The surface this binder covers is mostly helical, with a few connecting loops, and it mixes hydrophobic side chains with several arginines. It belongs to RpoE, the ECF-subfamily sigma-24 subunit of RNA polymerase from Thalassospira. The binder is an 82-residue minibinder that meets it with both loops and helices.

Target sequence: MSRQSQAMLDLIPQLRRYARSLTRSSHDAEDLLQDCLTNAVENEASWRGTNLRAWMTRIMTNLNYNNLRKNRRTPPHVPINTTDSDPGLQSPNLTVEHYAFREAVEKLPTDQRSVLMLVAIEGYSYGETAEILDIPVGTVMSRLSRARHFLAKQLSGNNIVELRSSR

Starting binder sequence: NDDDEFYFGDGPLIPIPQDDPRELARAAAAAAGGDDDDDAEVSPETVARYEREIRRAREFRRRNAGSDVISLSDFMDYVFRQ

This is the structural model for those sequences.
Amino acid sequence: MSRQSQAMLDLIPQLRRYARSLTRSSHDAEDLLQDCLTNAVENEASWRGTNLRAWMTRIMTNLNYNNLRKNRRTPPHVPINTTDSDPGLQSPNLTVEHYAFREAVEKLPTDQRSVLMLVAIEGYSYGETAEILDIPVGTVMSRLSRARHFLAKQLSGNNIVELRSSR
Amino acid sequence: NDDDEFYFGDGPLIPIPQDDPRELARAAAAAAGGDDDDDAEVSPETVARYEREIRRAREFRRRNAGSDVISLSDFMDYVFRQ
Repeated sequence: MSRQSQAMLDLIPQLRRYARSLTRSSHDAEDLLQDCLTNAVENEASWRGTNLRAWMTRIMTNLNYNNLRKNRRTPPHVPINTTDSDPGLQSPNLTVEHYAFREAVEKLPTDQRSVLMLVAIEGYSYGETAEILDIPVGTVMSRLSRARHFLAKQLSGNNIVELRSSR
Repeated sequence: NDDDEFYFGDGPLIPIPQDDPRELARAAAAAAGGDDDDDAEVSPETVARYEREIRRAREFRRRNAGSDVISLSDFMDYVFRQ
């Protein structure tokens, strides 16, 4: 097994996590992950030899974007009613608050959710996120701000009587 | 794992690398309009806004660094903190 192949395998847990954040089900996430790995192997010569994680994350982001265009649907209403195809949603102690938060994240526009996941969950710098998404860093900052605002509105809407800030 | 955990998937969380808000503001201005719109993009207000965003993300990641799961309480603080 080549050094590059082993390095790609070592990234699977992180790549799977990102795929799950972008997709509606564990089934779709595994398909996206497999497509990402296949694409990475096929295009290995295009990799500059640095920051393999960011490069593969960019591949996955592009593949997911293309998938959304083909399906012409808003991404994900991942149901809490899980089947065998959604093992990643098996958090049996979910409260109403946890459920509301997951729903809010799932309703984010894809471009805002990607920025949120890359910065807050995957831990990329703002500069790295800009490179991964092939967008200006100012756009990363504005999308992240909008994502946080959207989540705050969604979650405050569920508790808006208590917060009173919505008026 | 405790009751406050927000599970988003497997794998360790990695601390956010250092960002410089002034450098980010300069980069954003360069991408938006080249050199001639620098005052709007590098204003003290823009730098301060970037500083707050970076500080929020770093603090969230620092509290959750090395964990396989994310605290829902910490993530909500990140979302709601001005």

All structures and binding changes here are computed, and none has been checked by experiment. Each design makes substitutions in the binder and is compared with the parent sequence, meaning the best one up to that point.

What does Arg81→Phe do near the binder's C-terminus? This loop arginine hydrogen-bonds to target Arg148 through its backbone. The design is predicted to bind more weakly and is set aside. Phe81 keeps that bond, but binder Asp19 loses its hold on target Ser125 and Tyr126, and binder Phe6 leaves target Arg102. The local contacts do not explain these distant losses.

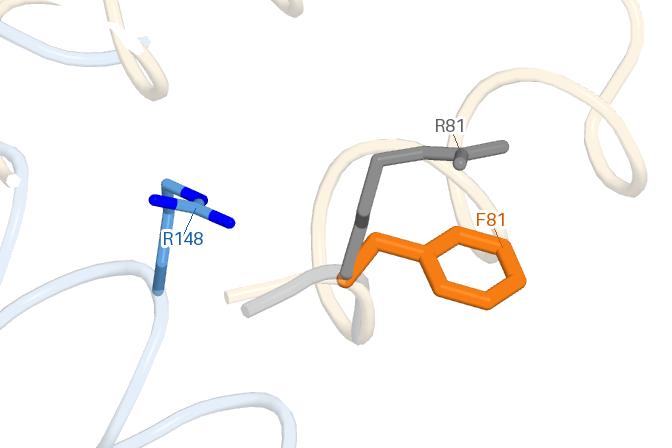
Arg81→Phe beside target Arg148, with the old side chain gray, the new one orange and target residues blue. Only one of the repeated predictions is pictured each time, with dashes for its possible hydrogen bonds; a bond that most other predictions lack is treated as absent in the text.

How do Arg56→Leu and Arg61→Lys fare in helix 2? Arg56 lies against target Arg148 despite their like charges, and Arg61 hydrogen-bonds to the backbone of target Ile121. The modelled interaction gets weaker, so neither is kept. Leu56 only grazes Arg148, Lys61 bonds instead to the target backbone at Val119 and Tyr124, and the binder settles in a different position. Any relief from repulsion may be outweighed by lost packing.

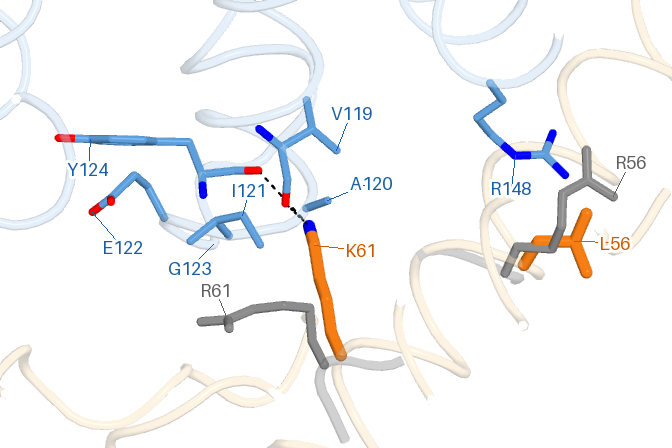
Arg56→Leu and Arg61→Lys with target Arg148 and the stretch from Val119 to Tyr124.

What follows from Tyr50→Asp with Phe75→Tyr? Tyr50, in helix 2, rests on target Met141, while Phe75, in helix 3, sits against target Phe101 and Leu116. This design is predicted to bind much worse and is dropped. It has no reliable modelled placement. Both substitutions bring polar groups to hydrophobic contacts, where shedding water is costly, so either could be responsible.

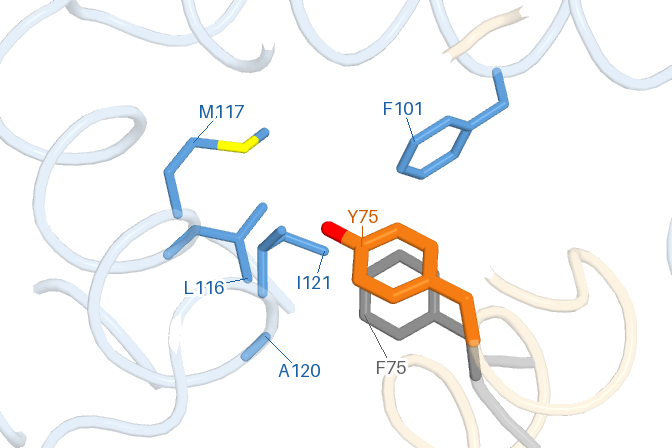
Phe75→Tyr among target Phe101, Leu116, Met117, Ala120 and Ile121.

What about Glu53→Met with Arg81→Gln? Glu53, in helix 2, forms a salt bridge with target Arg148, touches target Met141 and has a backbone hydrogen bond to target Tyr126. Arg81 has its own backbone bond to Arg148. The predicted effect is strongly negative, and the parent sequence stays. The binder's position becomes uncertain. Methionine cannot make the salt bridge, a plausible cause, though Gln81 may contribute.

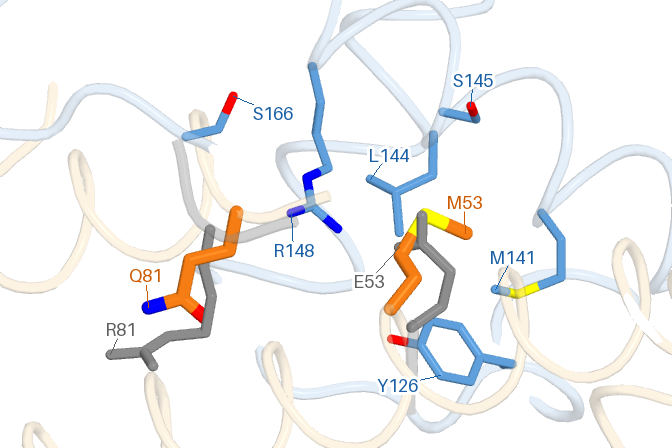
Glu53→Met and Arg81→Gln near target Tyr126, Met141, Leu144 and Arg148.

How does the long N-terminal loop respond to Pro12→Asp? The proline only brushes target Arg17. The design is predicted to bind worse and is not retained. No dependable arrangement emerges to show whether aspartate pairs with the arginine. Proline restricts the backbone, so it may help shape this loop.

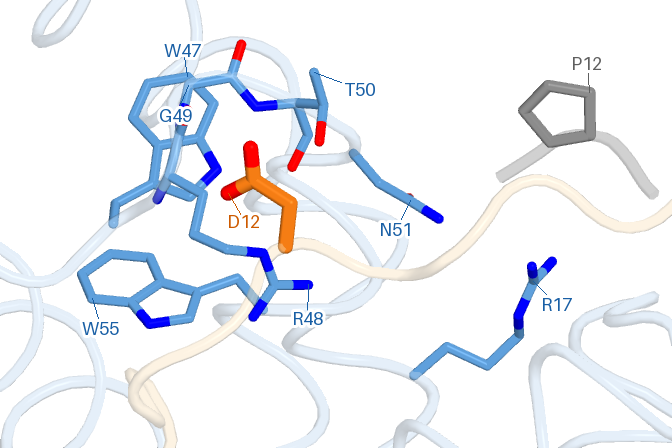
Pro12→Asp overlaid on the parent's pose, near target Arg17, Trp47 and Trp55.

What happens with Tyr78→Phe and Arg81→Lys? Tyr78, in helix 3, contacts target Ala120 and Arg148, and both binder residues make backbone hydrogen bonds to Arg148. The modelled interaction weakens, and the pair is discarded. The binder moves: Phe78 keeps its backbone bond and lies against target Leu116, Val119 and Ala120, while Lys81 loses its bond and just skims target Arg164. Even conservative substitutions can apparently unsettle the fit around Arg148.

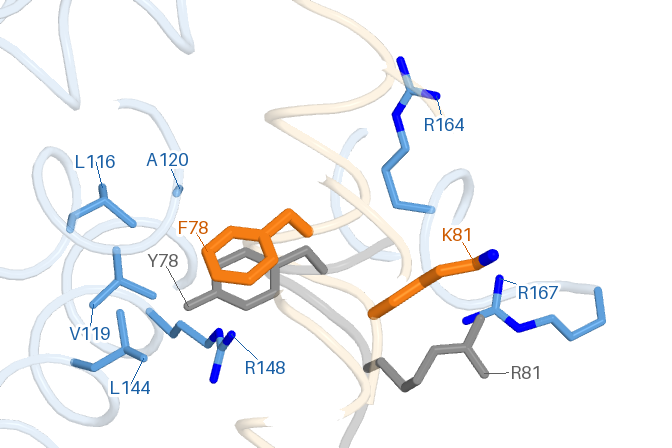
Tyr78→Phe and Arg81→Lys with target Leu116, Val119, Ala120, Arg148 and Arg164.

How does Tyr7→Glu combine with Phe75→Tyr? Tyr7, in the N-terminal loop, has only glancing contact with target Ser91 and Arg102, whereas Phe75 presses against target Phe101 and Leu116. Predicted binding is far weaker, so the parent sequence stands. The complex cannot be modelled with confidence. Tyr75 has now appeared in two large losses, which suggests that a hydroxyl suits this hydrophobic patch poorly, although it is never tested alone.

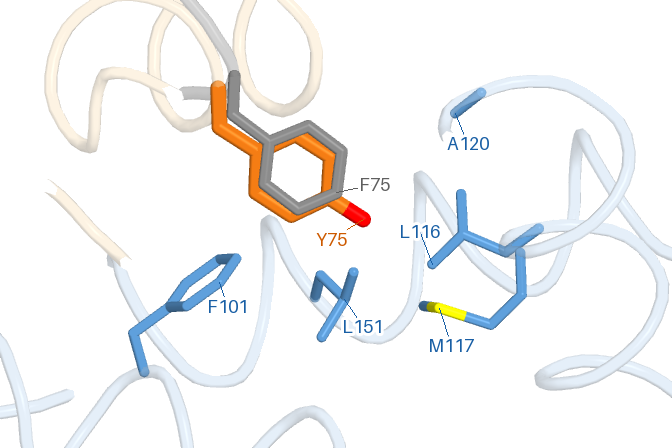
Phe75→Tyr with target Phe101, Leu116, Met117, Ala120 and Leu151.

What does Phe80→Tyr change at the end of helix 3? The phenylalanine lies against target Ala152 and Leu155. Predicted binding is essentially unchanged, and the substitution is not adopted. Tyr80 keeps Ala152 but lets go of Leu155, while binder Leu72 picks up target Glu97. The site seems to tolerate a hydroxyl without profiting from it.

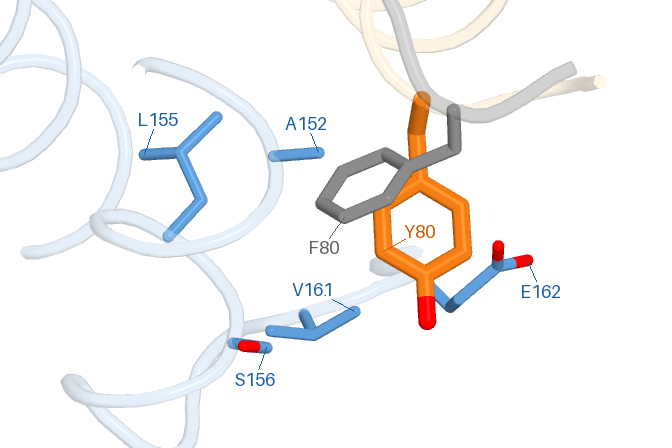
Phe80→Tyr beside target Ala152 and Leu155.

Where do Glu53→Tyr and Phe75→Leu lead? Glu53 supplies the salt bridge to target Arg148, and Phe75 fits against target Phe101 and Leu116. The design is predicted to bind much more weakly and is left behind. Its placement is unresolved. Tyrosine removes the charge pairing and leucine offers less surface than a phenyl ring, but their effects cannot be separated.

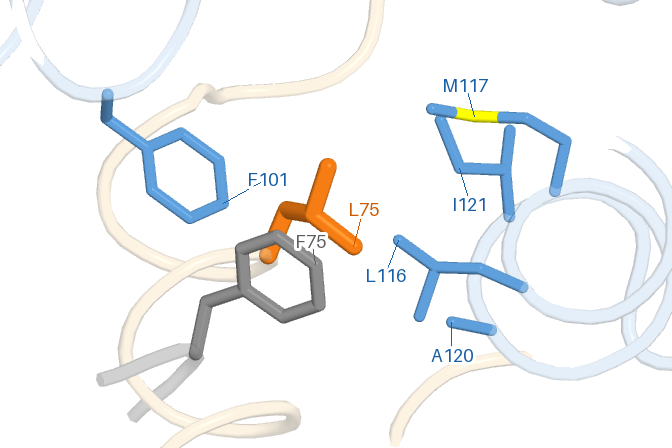
Phe75→Leu among target Phe101, Leu116, Met117, Ala120 and Ile121.

What does Phe80→Leu do? The ring being replaced touches target Ala152 and Leu155. This design is predicted to bind more tightly and becomes the parent sequence. Leu80 keeps both neighbours and adds target Leu151. Binder Glu53 also gains contacts with target Tyr126 and Leu144, although binder Gly11, Arg61 and Arg81 lose hydrogen bonds. A compact, branched side chain probably nestles against this target helix better than either aromatic ring.

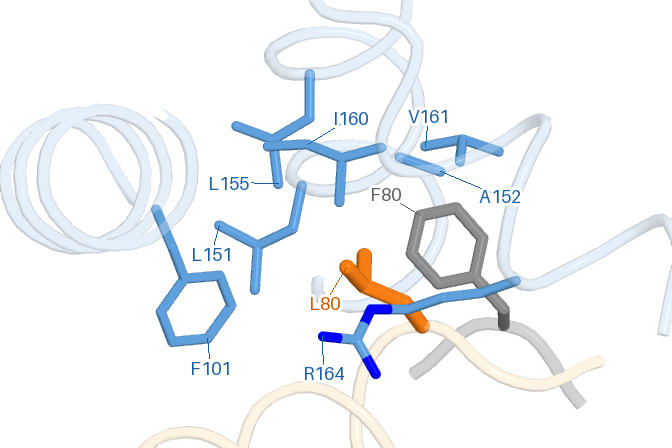
Phe80→Leu beside target Leu151, Ala152 and Leu155.

How do Ile14→Arg and Asn64→Gln fare? Ile14, in the N-terminal loop, touches target Arg17, Glu122 and Gly123, while Asn64, in helix 2, makes no lasting contact with the target. The modelled interaction gets stronger, and both are carried forward. Arg14 lies along target Gly123 and Tyr124 and forms a salt bridge with target Glu128, despite the like charge of target Arg53 nearby. Gln64 remains out of contact. The bridge is a plausible explanation, but neither substitution is tested alone.

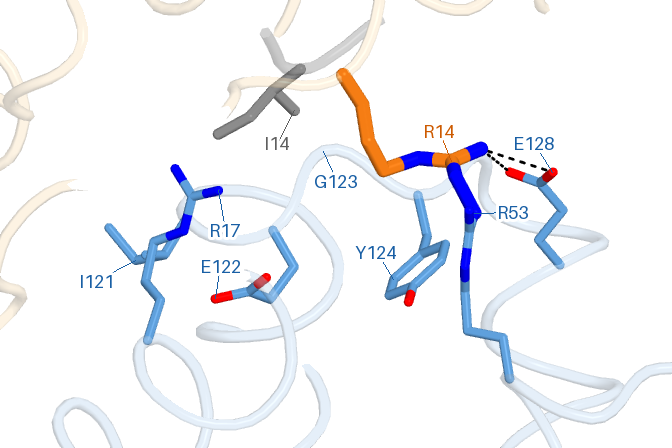
Ile14→Arg with target Arg53, Gly123, Tyr124 and Glu128.

What comes of Arg14→Pro with Met76→Arg? Arg14 pairs with target Glu128, and Met76, in helix 3, leans on target Glu97 and Phe101. The predicted effect is negative, so both are rejected. Pro14 touches target Glu122 and Gly123 but cannot pair with Glu128. Arg76 stays against Phe101 and forms a salt bridge with Glu97. Trading one bridge for another need not break even, perhaps because their surroundings differ.

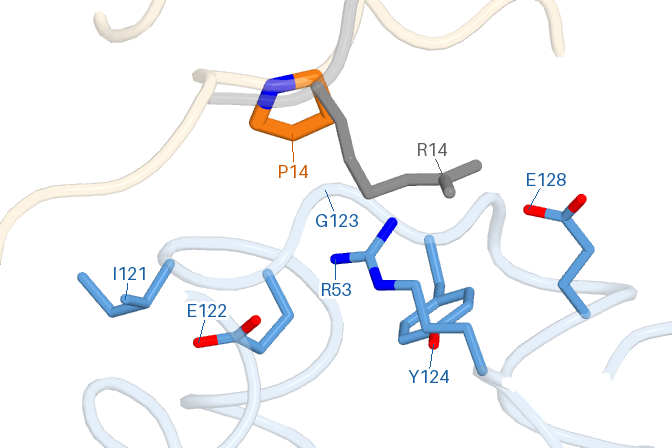
Arg14→Pro with target Glu122, Gly123, Tyr124 and Glu128.

What results from Pro12→Glu together with Leu80→Phe? In this parent sequence, Pro12 has a backbone hydrogen bond to target Arg17, and Leu80 contacts target Leu151, Ala152 and Leu155. The design is predicted to bind far worse and goes no further. Glu12 preserves the backbone bond, but Phe80 loses Leu151. Restoring the ring undoes an earlier gain, and removing the proline may add to the cost, as Pro12→Asp suggests.

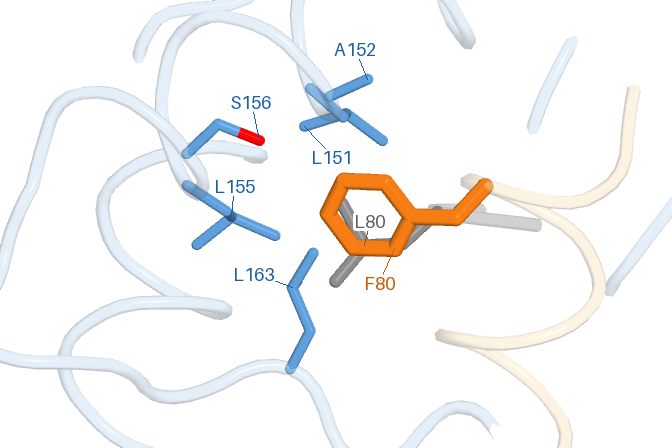
Leu80→Phe beside target Leu151, Ala152 and Leu155.

Does Asp3→Ser matter at the N-terminus? The aspartate has no persistent partner on the target. The modelled interaction stays about the same, and Asp3 remains. Ser3 does reach target Leu94, but a small contact on a probably mobile end seems to be worth little.

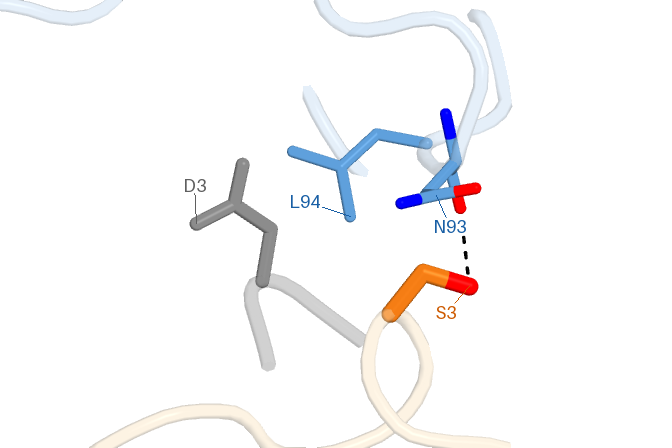
Asp3→Ser near target Asn93 and Leu94, with the old binder overlaid on the new pose.

What about Asp3→Gln with Ala28→Met? Asp3 has no regular target contact, and Ala28, in helix 1, sits just within reach of target Val137 and Gly138. The design is predicted to bind more weakly, and the parent sequence is kept. Gln3 grazes target His98 and Met28 rests on Val137, but binder Val79 loses its backbone bond to target Arg148 and binder Arg61 leaves target Gly123. The bulkier methionine might nudge the binder, though the contacts do not settle the cause.

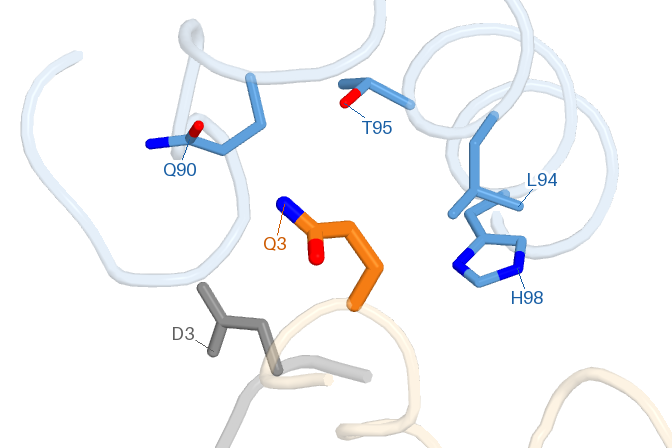
Asp3→Gln near target Leu94 and His98, with the old binder overlaid on the new pose.

What do Asp19→Glu and Asp68→Gly do in the loops? Asp19 now touches only target Tyr126, and Asp68 has no stable contact with the target. The design is predicted to bind better and becomes the parent sequence. Glu19 lies against target Ser125 and Tyr126 and hydrogen-bonds to the backbone of Tyr126 and Gly127. Its extra methylene probably brings the carboxylate within easier reach of those amides. Gly68 stays out of contact but could ease its loop's geometry, so the credit cannot be assigned.

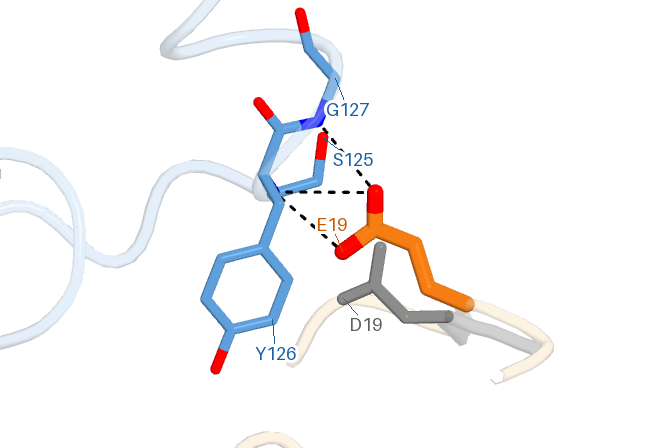
Asp19→Glu beside target Ser125, Tyr126 and Gly127.

How does helix 2 take Tyr50→Met and Phe60→Tyr? Tyr50 contacts target Met141, and Phe60 contacts target Ala120. The predicted effect is negative, and neither is carried forward. Both contacts survive, and Tyr60 adds a hydrogen bond to the Ala120 backbone. However, binder Leu24 leaves Met141, binder Ile54 leaves target Tyr126, and binder Tyr78 loses its backbone bond to target Arg148. The new bond apparently does not repay these losses.

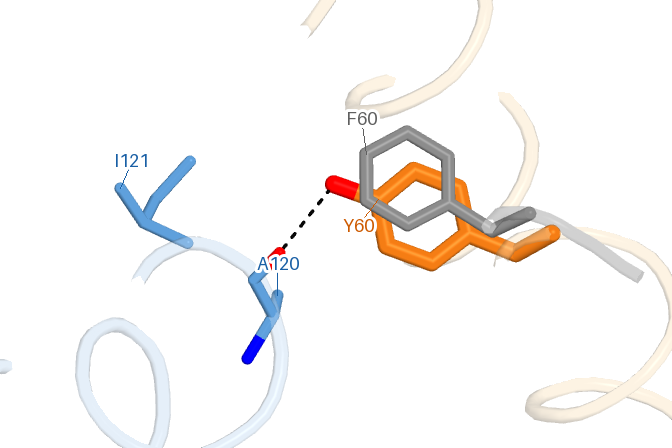
Phe60→Tyr beside target Ala120 and Ile121.

What is the effect of Ile54→Lys? This helix 2 isoleucine sits against the ring of target Tyr126. The modelled interaction gets much weaker, so isoleucine stays. Lys54 hardly meets the ring, and binder Leu24 loses target Val137. A flexible, charged side chain probably disrupts the hydrophobic cluster around Tyr126.

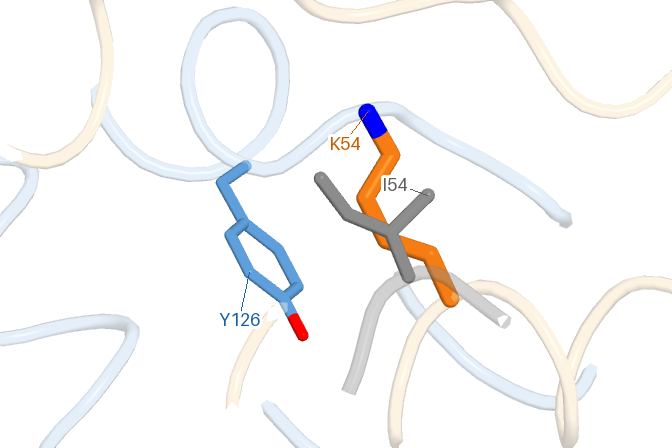
Ile54→Lys beside target Tyr126.

The best design overall carries Ile14→Arg, Asp19→Glu, Asn64→Gln, Asp68→Gly and Phe80→Leu. It is predicted to bind far more tightly than the starting binder, and its interface is modelled with confidence.

Final binder sequence: NDDDEFYFGDGPLRPIPQEDPRELARAAAAAAGGDDDDDAEVSPETVARYEREIRRAREFRRRQAGSGVISLSDFMDYVLRQ

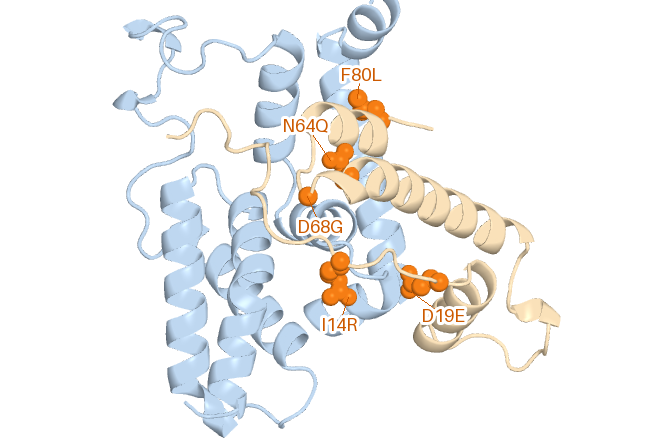
The final complex, with the target pale blue, the binder pale orange and side chains that differ from the start as orange spheres.

For this target, the predictions favor hydrophobic packing bordered by well-placed charges. In binder helix 3, that means Phe75 against target Phe101, Leu116, Met117, Ala120 and Ile121, supported by Leu72, Met76 and Val79, and a branched aliphatic residue at position 80 against target Leu151, Ala152 and Leu155. Binder Ile54 and Leu24 provide a nonpolar seat for target Tyr126, with Tyr50 against target Met141. The favored polar contacts are binder Glu53 and Tyr78 with target Arg148, binder Arg14 with target Glu128, and binder Glu19 with the target backbone at Tyr126 and Gly127.

Single substitutions argue against lysine at binder position 54, aspartate in place of Pro12, phenylalanine at 81, and aromatic rings in place of Leu80. Paired substitutions suggest, less directly, keeping the charge at 53 and the plain phenyl ring at 75. An added hydrogen bond or salt bridge is not enough by itself: the predictions favor new contacts that leave the hydrophobic packing intact.